The target is a (2Fe-2S)-binding protein.

Target sequence: MNAVIQINSADAREYVRGDDGWFAIGSLDEVFGARACRGIDIEGVKIGLFRVDDEIHALDDICTHGAALLSDGEFEGHEVECPLHAGLVDVRTGRALAAPVSRDTRHHETRVEADVLFVRVQP

Starting minibinder sequence: SERFVRMMKAILKTLMMWFKENPELGIKVEPNATLQIDVETGIVKLIDENGKAEEIPKSILEKFAKFLEENQ

Predicted complex (target, then binder):
Amino acid sequence: MNAVIQINSADAREYVRGDDGWFAIGSLDEVFGARACRGIDIEGVKIGLFRVDDEIHALDDICTHGAALLSDGEFEGHEVECPLHAGLVDVRTGRALAAPVSRDTRHHETRVEADVLFVRVQP
Amino acid sequence: SERFVRMMKAILKTLMMWFKENPELGIKVEPNATLQIDVETGIVKLIDENGKAEEIPKSILEKFAKFLEENQ
């Protein structure tokens, strides 16, 4: 194992709110590529995007138990594991499935139109 | 291990977010900066896009560790 671990601070893409309150995120290939999950930032709200079969789900990305991003965790099926504390969340609903995560995660609305993902951030 | 590396990257991402949310710490995260830890020494460096490195003071890292404990 290398003794050095690093990350980059790439500028987040800035998303623009549509007149109907939906944010256009991008085409599915642009958003996910080969990944099943990804984090984005919409007007300061950290959002985790998760692909389950034909469905795309959006949650608050900040883990309700700790200051970590769910989209950085292990994601399999419809369950994501918080990378710092190993709590489990159902990405389809935001429901807390296993300790130490005990509070449900806020779920946001998604839709796909003409291969473009849209998100509407819940208050 | 792959799990350890993933966990360390998550910690570094949390640290970077913490710097941005707490500007009184005096650590400015410029665009395209790299945050790096040497896991054997614990030395953390913030490296700008030109390769100029700034070591993060241990006193700040100790504050961060306390922040993580409070968010368990």

Every structure and binding effect described here comes from computational prediction rather than measurement.

## Design 1: Gln72Arg

The binder's C-terminal Gln72 rests against target His85, and its backbone hydrogen-bonds to target His65. The predicted effect of Gln72Arg on binding is essentially none. The arginine only grazes the two histidines, which suggests that the original contacts at this chain end contribute little. The starting design remains the current lead.

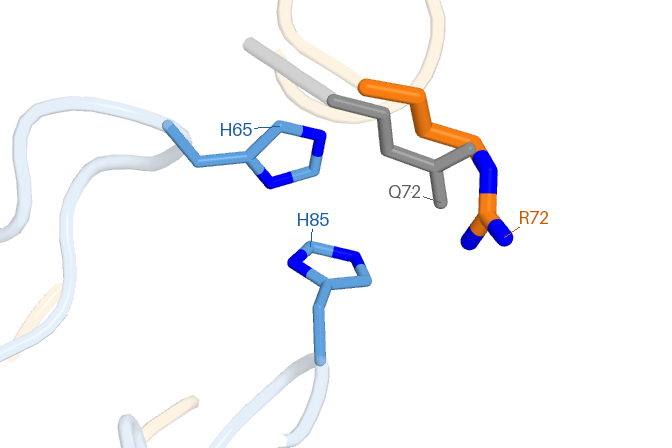
Gln72Arg is shown with the old side chain in gray, the new one in orange, and target His65 and His85 in blue. Only one of the repeated predictions is pictured each time, with dashes for its possible hydrogen bonds; some don't hold up in repeat predictions, and the text doesn't count them.

## Design 2: Lys13Arg

Lys13, in the binder's first helix, lies against target Ile7 and forms a salt bridge with target Asp72. The modelled complex bearing Lys13Arg is likely tighter than with the current lead, and the change is kept.

Arginine retains the Ile7 contact and the salt bridge, reaches target Leu69 and hydrogen-bonds to the backbone of target Asn8. Its broad, flat guanidinium group probably serves more partners than lysine's amine can, outweighing the loss of binder Gln72's bond to target His65.

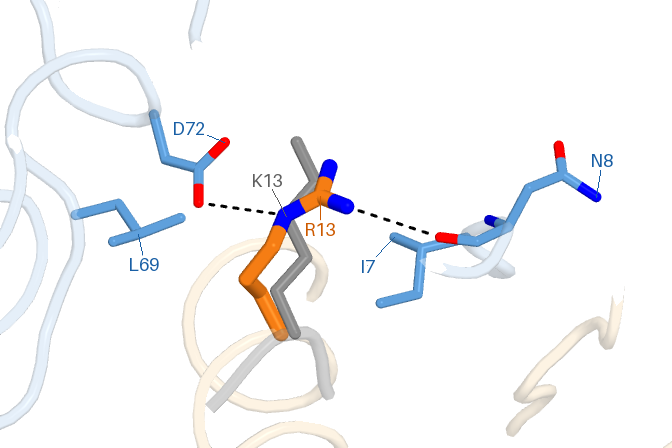
Lys13Arg is shown with target Ile7, Asn8, Leu69 and Asp72.

## Design 3: Arg3Asn

Near the start of the same helix, Arg3 forms salt bridges with target Glu74 and Glu81. Basically, Arg3Asn pushes predicted binding downward. The short, neutral asparagine finds no lasting partner, so this acidic patch seems to favor a long, positive side chain. Arg3 stays.

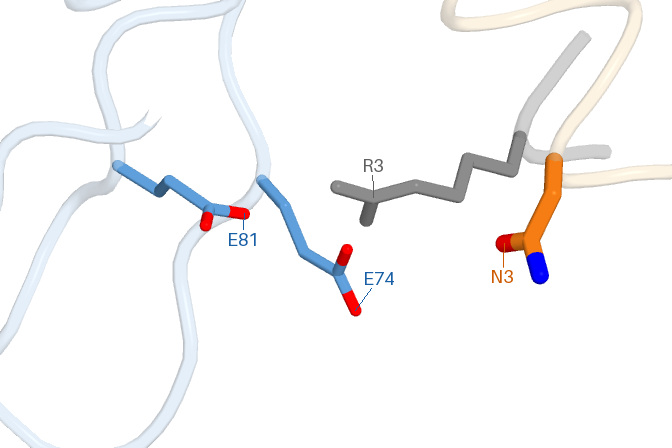
Arg3Asn appears beside target Glu74 and Glu81.

## Design 4: Leu12Ile + Ala33Ser

Binder Leu12 lies across target Ile5, Gln6 and Ile7, while Ala33, in a binder loop, bonds through its backbone to target Ser9. With Leu12Ile + Ala33Ser, the binder is predicted to hold the target less tightly, and both changes are dropped.

Ser33 preserves the backbone bonds, but Ile12 no longer reaches Gln6. Binder Phe4 also leaves Ile5, and binder Arg13 loses its bond to target Asn8. Isoleucine branches closer to the backbone and may fit less well, though the two changes cannot be judged separately.

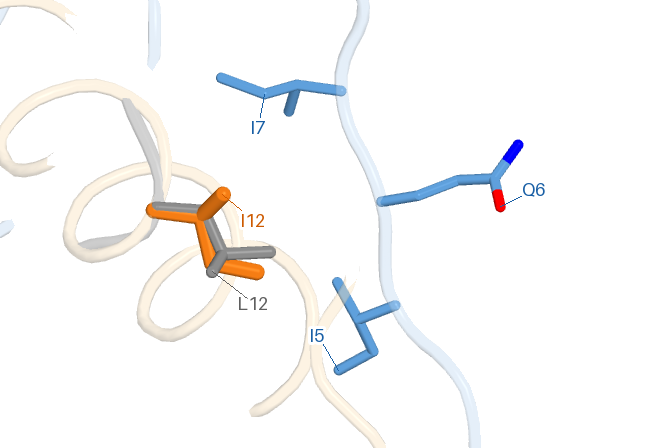
Leu12Ile is drawn with target Ile5, Gln6 and Ile7.

## Design 5: Val39Trp

Binder loop residue Val39 touches target Ala3 and Ile5 and shares a backbone hydrogen bond with Ala3. In summary, Val39Trp leaves computed binding about level.

Tryptophan keeps these contacts, touches target Met1 and adds hydrogen bonds to the backbone of target Asn2 and Ala3. Chain ends are often mobile, which may be why extra contacts there bring no clear gain. The current lead keeps Val39.

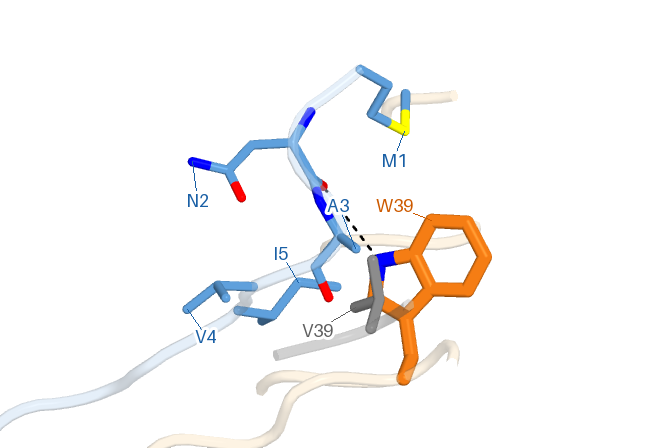
Val39Trp is shown alongside target Met1 through Ile5.

## Design 6: Arg13Ala

Binder Arg13 engages target Ile7, Leu69, Asp72 and the Asn8 backbone. The complex bearing Arg13Ala is predicted to be far looser than with the current lead. No reliable binding arrangement emerges, so new contacts cannot be read. A methyl group presumably cannot span the distance that arginine covers, and Arg13 is retained.

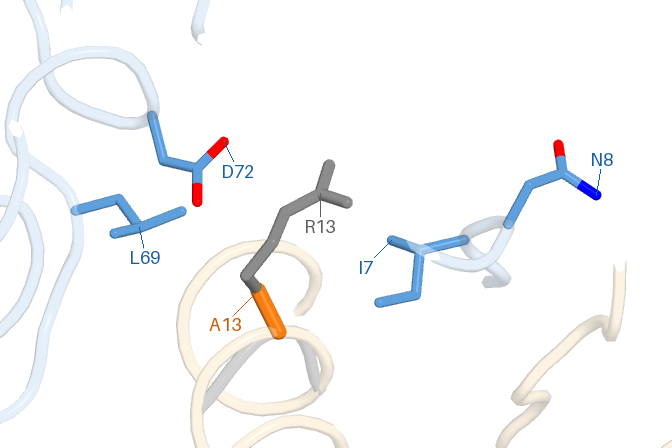
Arg13Ala is laid onto the earlier design's pose, with target Ile7, Asn8, Leu69 and Asp72.

## Design 7: Leu12Tyr

This change puts an aromatic ring where binder Leu12 meets target Ile5, Gln6 and Ile7. Leu12Tyr pushes expected binding sharply downward and is discarded. The binder can no longer be placed on the target with confidence. A plausible reason is that the rigid ring and its polar hydroxyl cannot fit the space between the binder helix and the target strand.

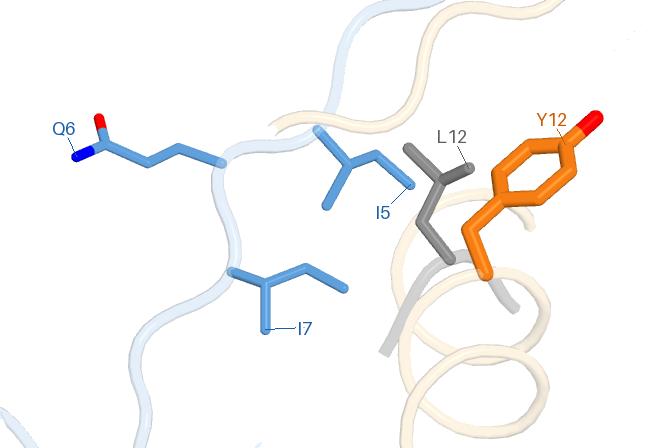
Leu12Tyr appears with target Ile5, Gln6 and Ile7.

## Design 8: Arg13Gly

Glycine replaces the binder arginine that contacts target Ile7, Asn8, Leu69 and Asp72. With Arg13Gly, the modelled binder appears to bind much less tightly, so Arg13 stays. Its position on the target is uncertain. Glycine can destabilize a helix, but helix-friendly alanine also fares badly here, making the missing side chain the likelier cause.

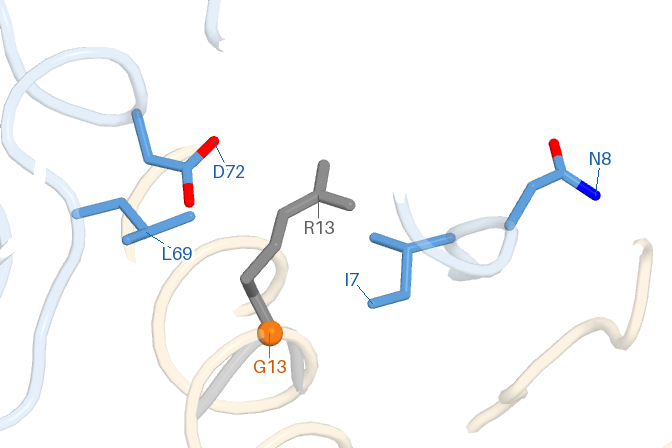
Arg13Gly is overlaid on the earlier design's pose, near target Ile7, Asn8, Leu69 and Asp72.

## Design 9: Ile37Thr + Asp38Ser

In the binder's first strand, Ile37 meets target Ile5 through both side-chain packing and a backbone hydrogen bond, while Asp38 only brushes target Ala3 and Val4. The net predicted effect of Ile37Thr + Asp38Ser on binding is about nil, and neither change is adopted.

Thr37 gives up the packing but keeps the backbone bond, and Ser38 remains peripheral. Backbone pairing may matter more than side-chain identity along this stretch.

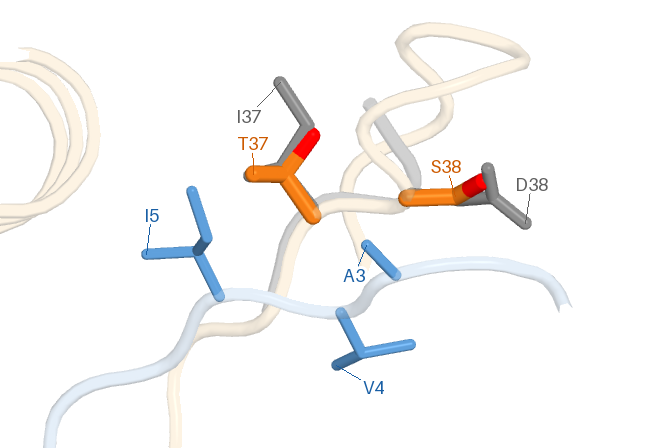
Ile37Thr + Asp38Ser is shown with target Ala3, Val4 and Ile5.

## Design 10: Arg13Glu + Met17Gln

Binder Arg13 pairs with target Asp72 and touches Ile7, Asn8 and Leu69. One helical turn along, Met17 leans on target Lys46 and Leu69. The computed complex bearing Arg13Glu + Met17Gln is likely far looser than with the current lead, and the pair is rejected.

There is no dependable structure to inspect. Glutamate could repel Asp72, and losing arginine is costly on its own, but the more polar residue at position 17 may contribute too.

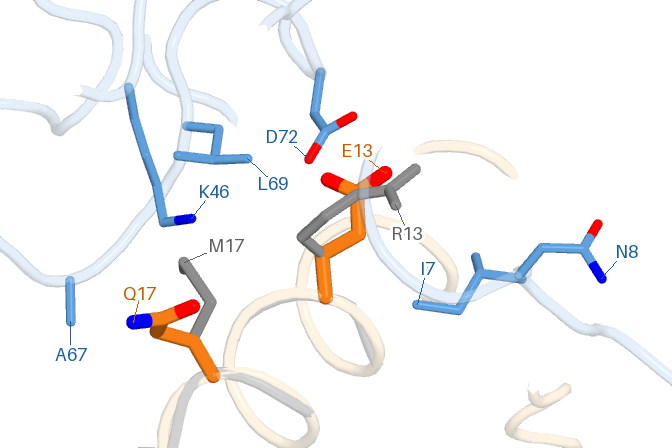
Arg13Glu + Met17Gln is placed on the earlier design's pose, with target Ile7, Asn8, Lys46, Ala67, Leu69 and Asp72.

## Design 11: Met16Glu + Lys20Asn

Binder Met16 sits against target Ile7, Asn8 and Ser9, whereas binder Lys20 has no persistent target contact in the current lead. Met16Glu + Lys20Asn pushes predicted binding strongly upward, and both changes carry forward.

Glu16 nestles against target Ser9 and Ala10 and hydrogen-bonds to the Ala10 backbone, while Asn20 finds no stable target partner. Binder Val5 and Pro31 gain contacts with target Ile5 and Ala12, respectively, and binder Thr34 loses its bond to target Asn8. A carboxylate suits a loop's exposed backbone NH and may explain the gain, but this design alone cannot divide the credit.

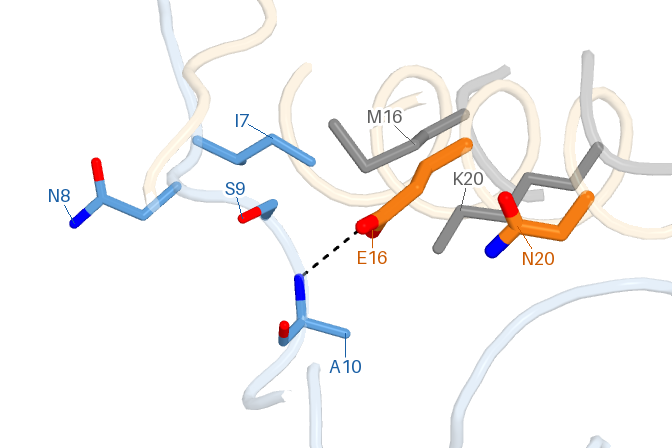
Met16Glu + Lys20Asn is drawn with target Ile7 through Ala10.

## Design 12: Glu16Leu

Binder Glu16 now touches target Ser9 and Ala10 and bonds to the latter's backbone. With Glu16Leu, the binder is expected to bind less tightly. Leucine touches only Ser9, and its side chain cannot accept a hydrogen bond. New contacts from binder Met17 and Asn32 apparently do not compensate, so Glu16 stays.

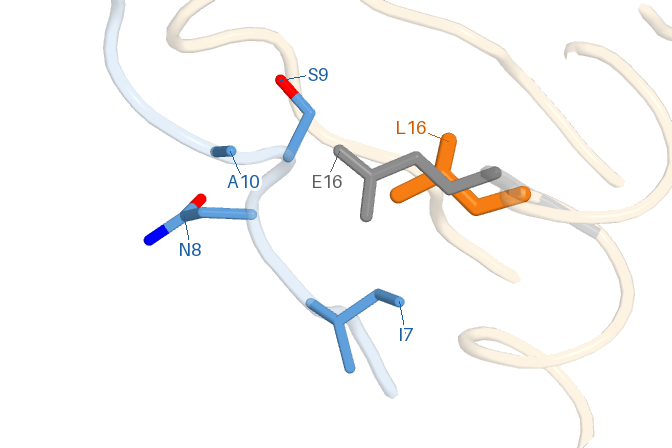
Glu16Leu appears beside target Ile7 through Ala10.

## Design 13: Val29Gln

Val29, in a binder loop, makes only glancing contact with target Ser9. For Val29Gln, the predicted direction of binding is downward, and the change is dropped.

Gln29 gains a hydrogen bond to Ser9, and other bonds appear elsewhere. However, binder Glu16 loses its packing against target Ser9 and Ala10, and binder Val5 leaves target Ile5. The added bonds may come at the expense of a better overall fit.

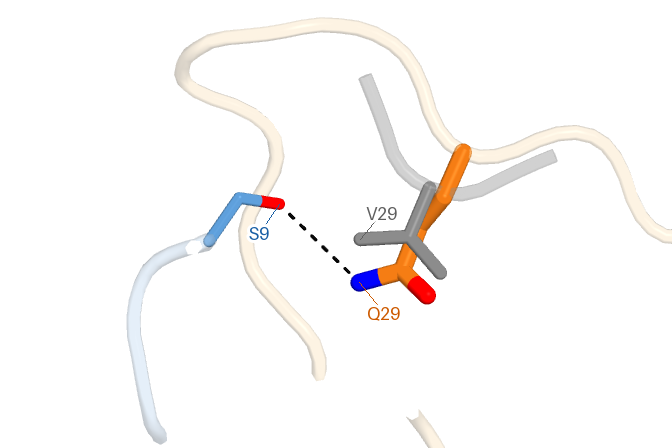
Val29Gln is shown with target Ser9.

## Design 14: Thr14Val

Thr14, in the binder's first helix, touches target Ala67 and hydrogen-bonds to its backbone. The modelled complex bearing Thr14Val is likely tighter than with the current lead, so this design takes over.

Valine has a similar shape, with a methyl in place of the hydroxyl. It forfeits the bond but contacts both target Ala67 and Ala68, and binder Arg3 regains a salt bridge to target Glu74. This small alanine patch probably prefers a nonpolar partner, since burying a hydroxyl means stripping away its water.

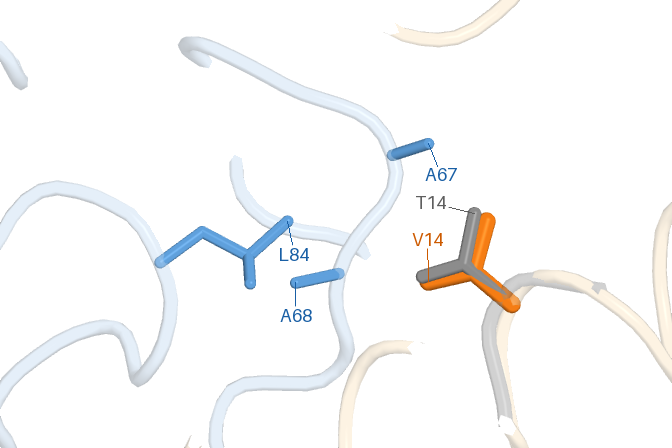
Thr14Val is drawn with target Ala67, Ala68 and Leu84.

## Design 15: Leu12Gly

Binder Leu12 still covers target Ile5, Gln6 and Ile7. Basically, Leu12Gly drives computed binding far downward, and Leu12 is retained.

Glycine scarcely reaches Ile7. Binder Phe4 and Val5 also lose Ile5, and binder Lys9 loses Ile7. Binder Arg13 recovers a salt bridge to target Asp72 that the current lead lacks, but this seems unable to offset a cavity and a more flexible helix.

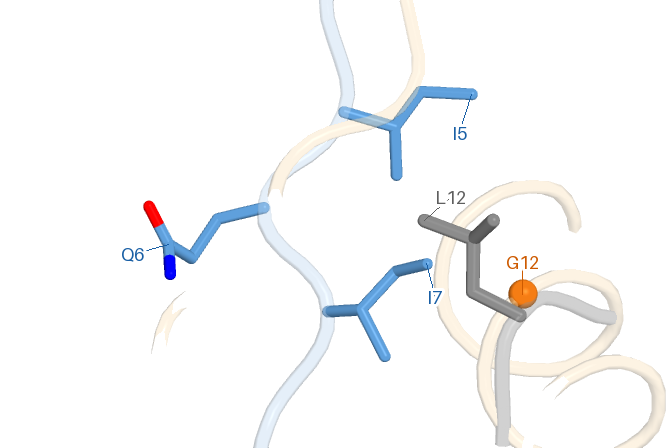
Leu12Gly appears with target Ile5, Gln6 and Ile7.

## Design 16: Lys9Trp

Binder Lys9 lies along target Ile5 and Ile7. With Lys9Trp, the binder is predicted to bind less tightly, so Lys9 stays.

Tryptophan keeps both contacts and adds a hydrogen bond to the backbone of target Gln6, so its own contacts do not explain the result. Its bulk may nudge the helix, as binder Arg3 parts from target Glu74 and binder Val5 from target Ile5.

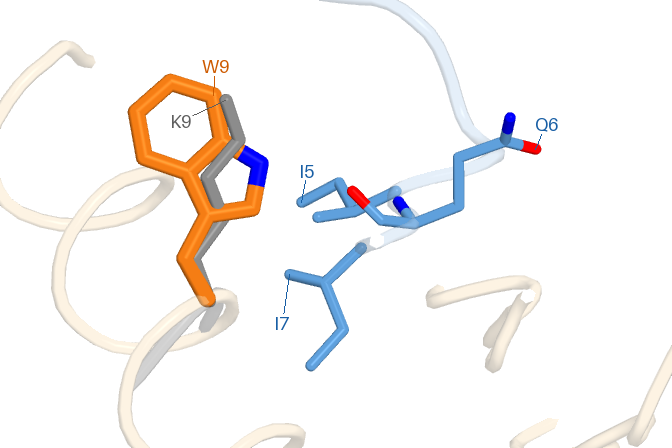
Lys9Trp is shown beside target Ile5, Gln6 and Ile7.

## Design 17: Glu16Met

This change restores methionine where binder Glu16 touches target Ser9 and bonds to the Ala10 backbone. In summary, Glu16Met lowers predicted binding, and Glu16 is kept.

Methionine contacts target Ile7 and Ser9 but not Ala10. Because binder Asn20 is unchanged, this comparison isolates a benefit of glutamate. Leucine and methionine both lack the Ala10 bond, making it a likely source of that benefit.

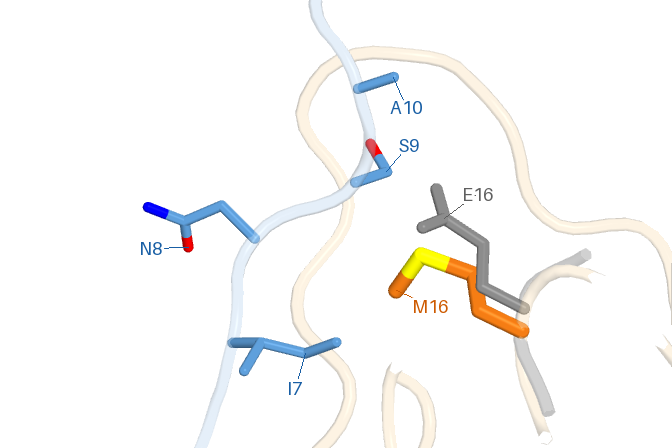
Glu16Met is drawn with target Ile7 through Ala10.

## What the predictions favor

The best design carries Lys13Arg + Thr14Val + Met16Glu + Lys20Asn and is predicted to bind far better than the starting binder, with a confidently modelled interface.

Final sequence: SERFVRMMKAILRVLEMWFNENPELGIKVEPNATLQIDVETGIVKLIDENGKAEEIPKSILEKFAKFLEENQ

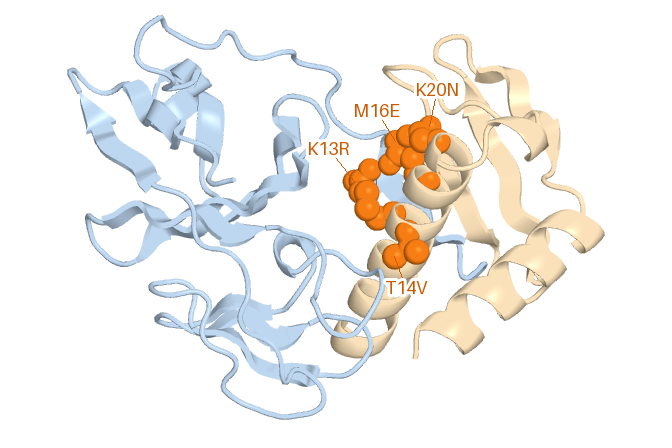
The whole final complex shows the target in pale blue and the binder in pale orange, with side chains that differ from the start as orange spheres.

The predictions favor a binder that pairs with the target's N-terminal strand and covers it with a helix. Binder Ala33, Leu35, Ile37 and Val39 make backbone bonds to target Ser9, Ile7, Ile5 and Ala3, respectively. The side-chain changes tried at binder positions 37 to 39, and at 72, make little difference.

Side-chain choice matters most in the binder's first helix. Position 12 favors leucine against target Ile5 and Ile7, with tyrosine and glycine both far worse. Position 13 favors arginine, probably for its reach to target Leu69 and the Asn8 backbone, since its Asp72 salt bridge is absent from the final model. Position 14 favors a small nonpolar group against target Ala67 and Ala68, position 16 a glutamate for the target's Ala10 backbone, and position 3 a long, positive side chain near target Glu74 and Glu81. Any contribution from binder Asn20 remains unresolved.

The predictions argue against shortening binder Arg3 or Arg13, making position 16 hydrophobic, or placing tryptophan at 9 or glutamine at 29. Those last two each add a hydrogen bond while existing contacts disappear, so a new contact is best judged by what happens to the whole interface.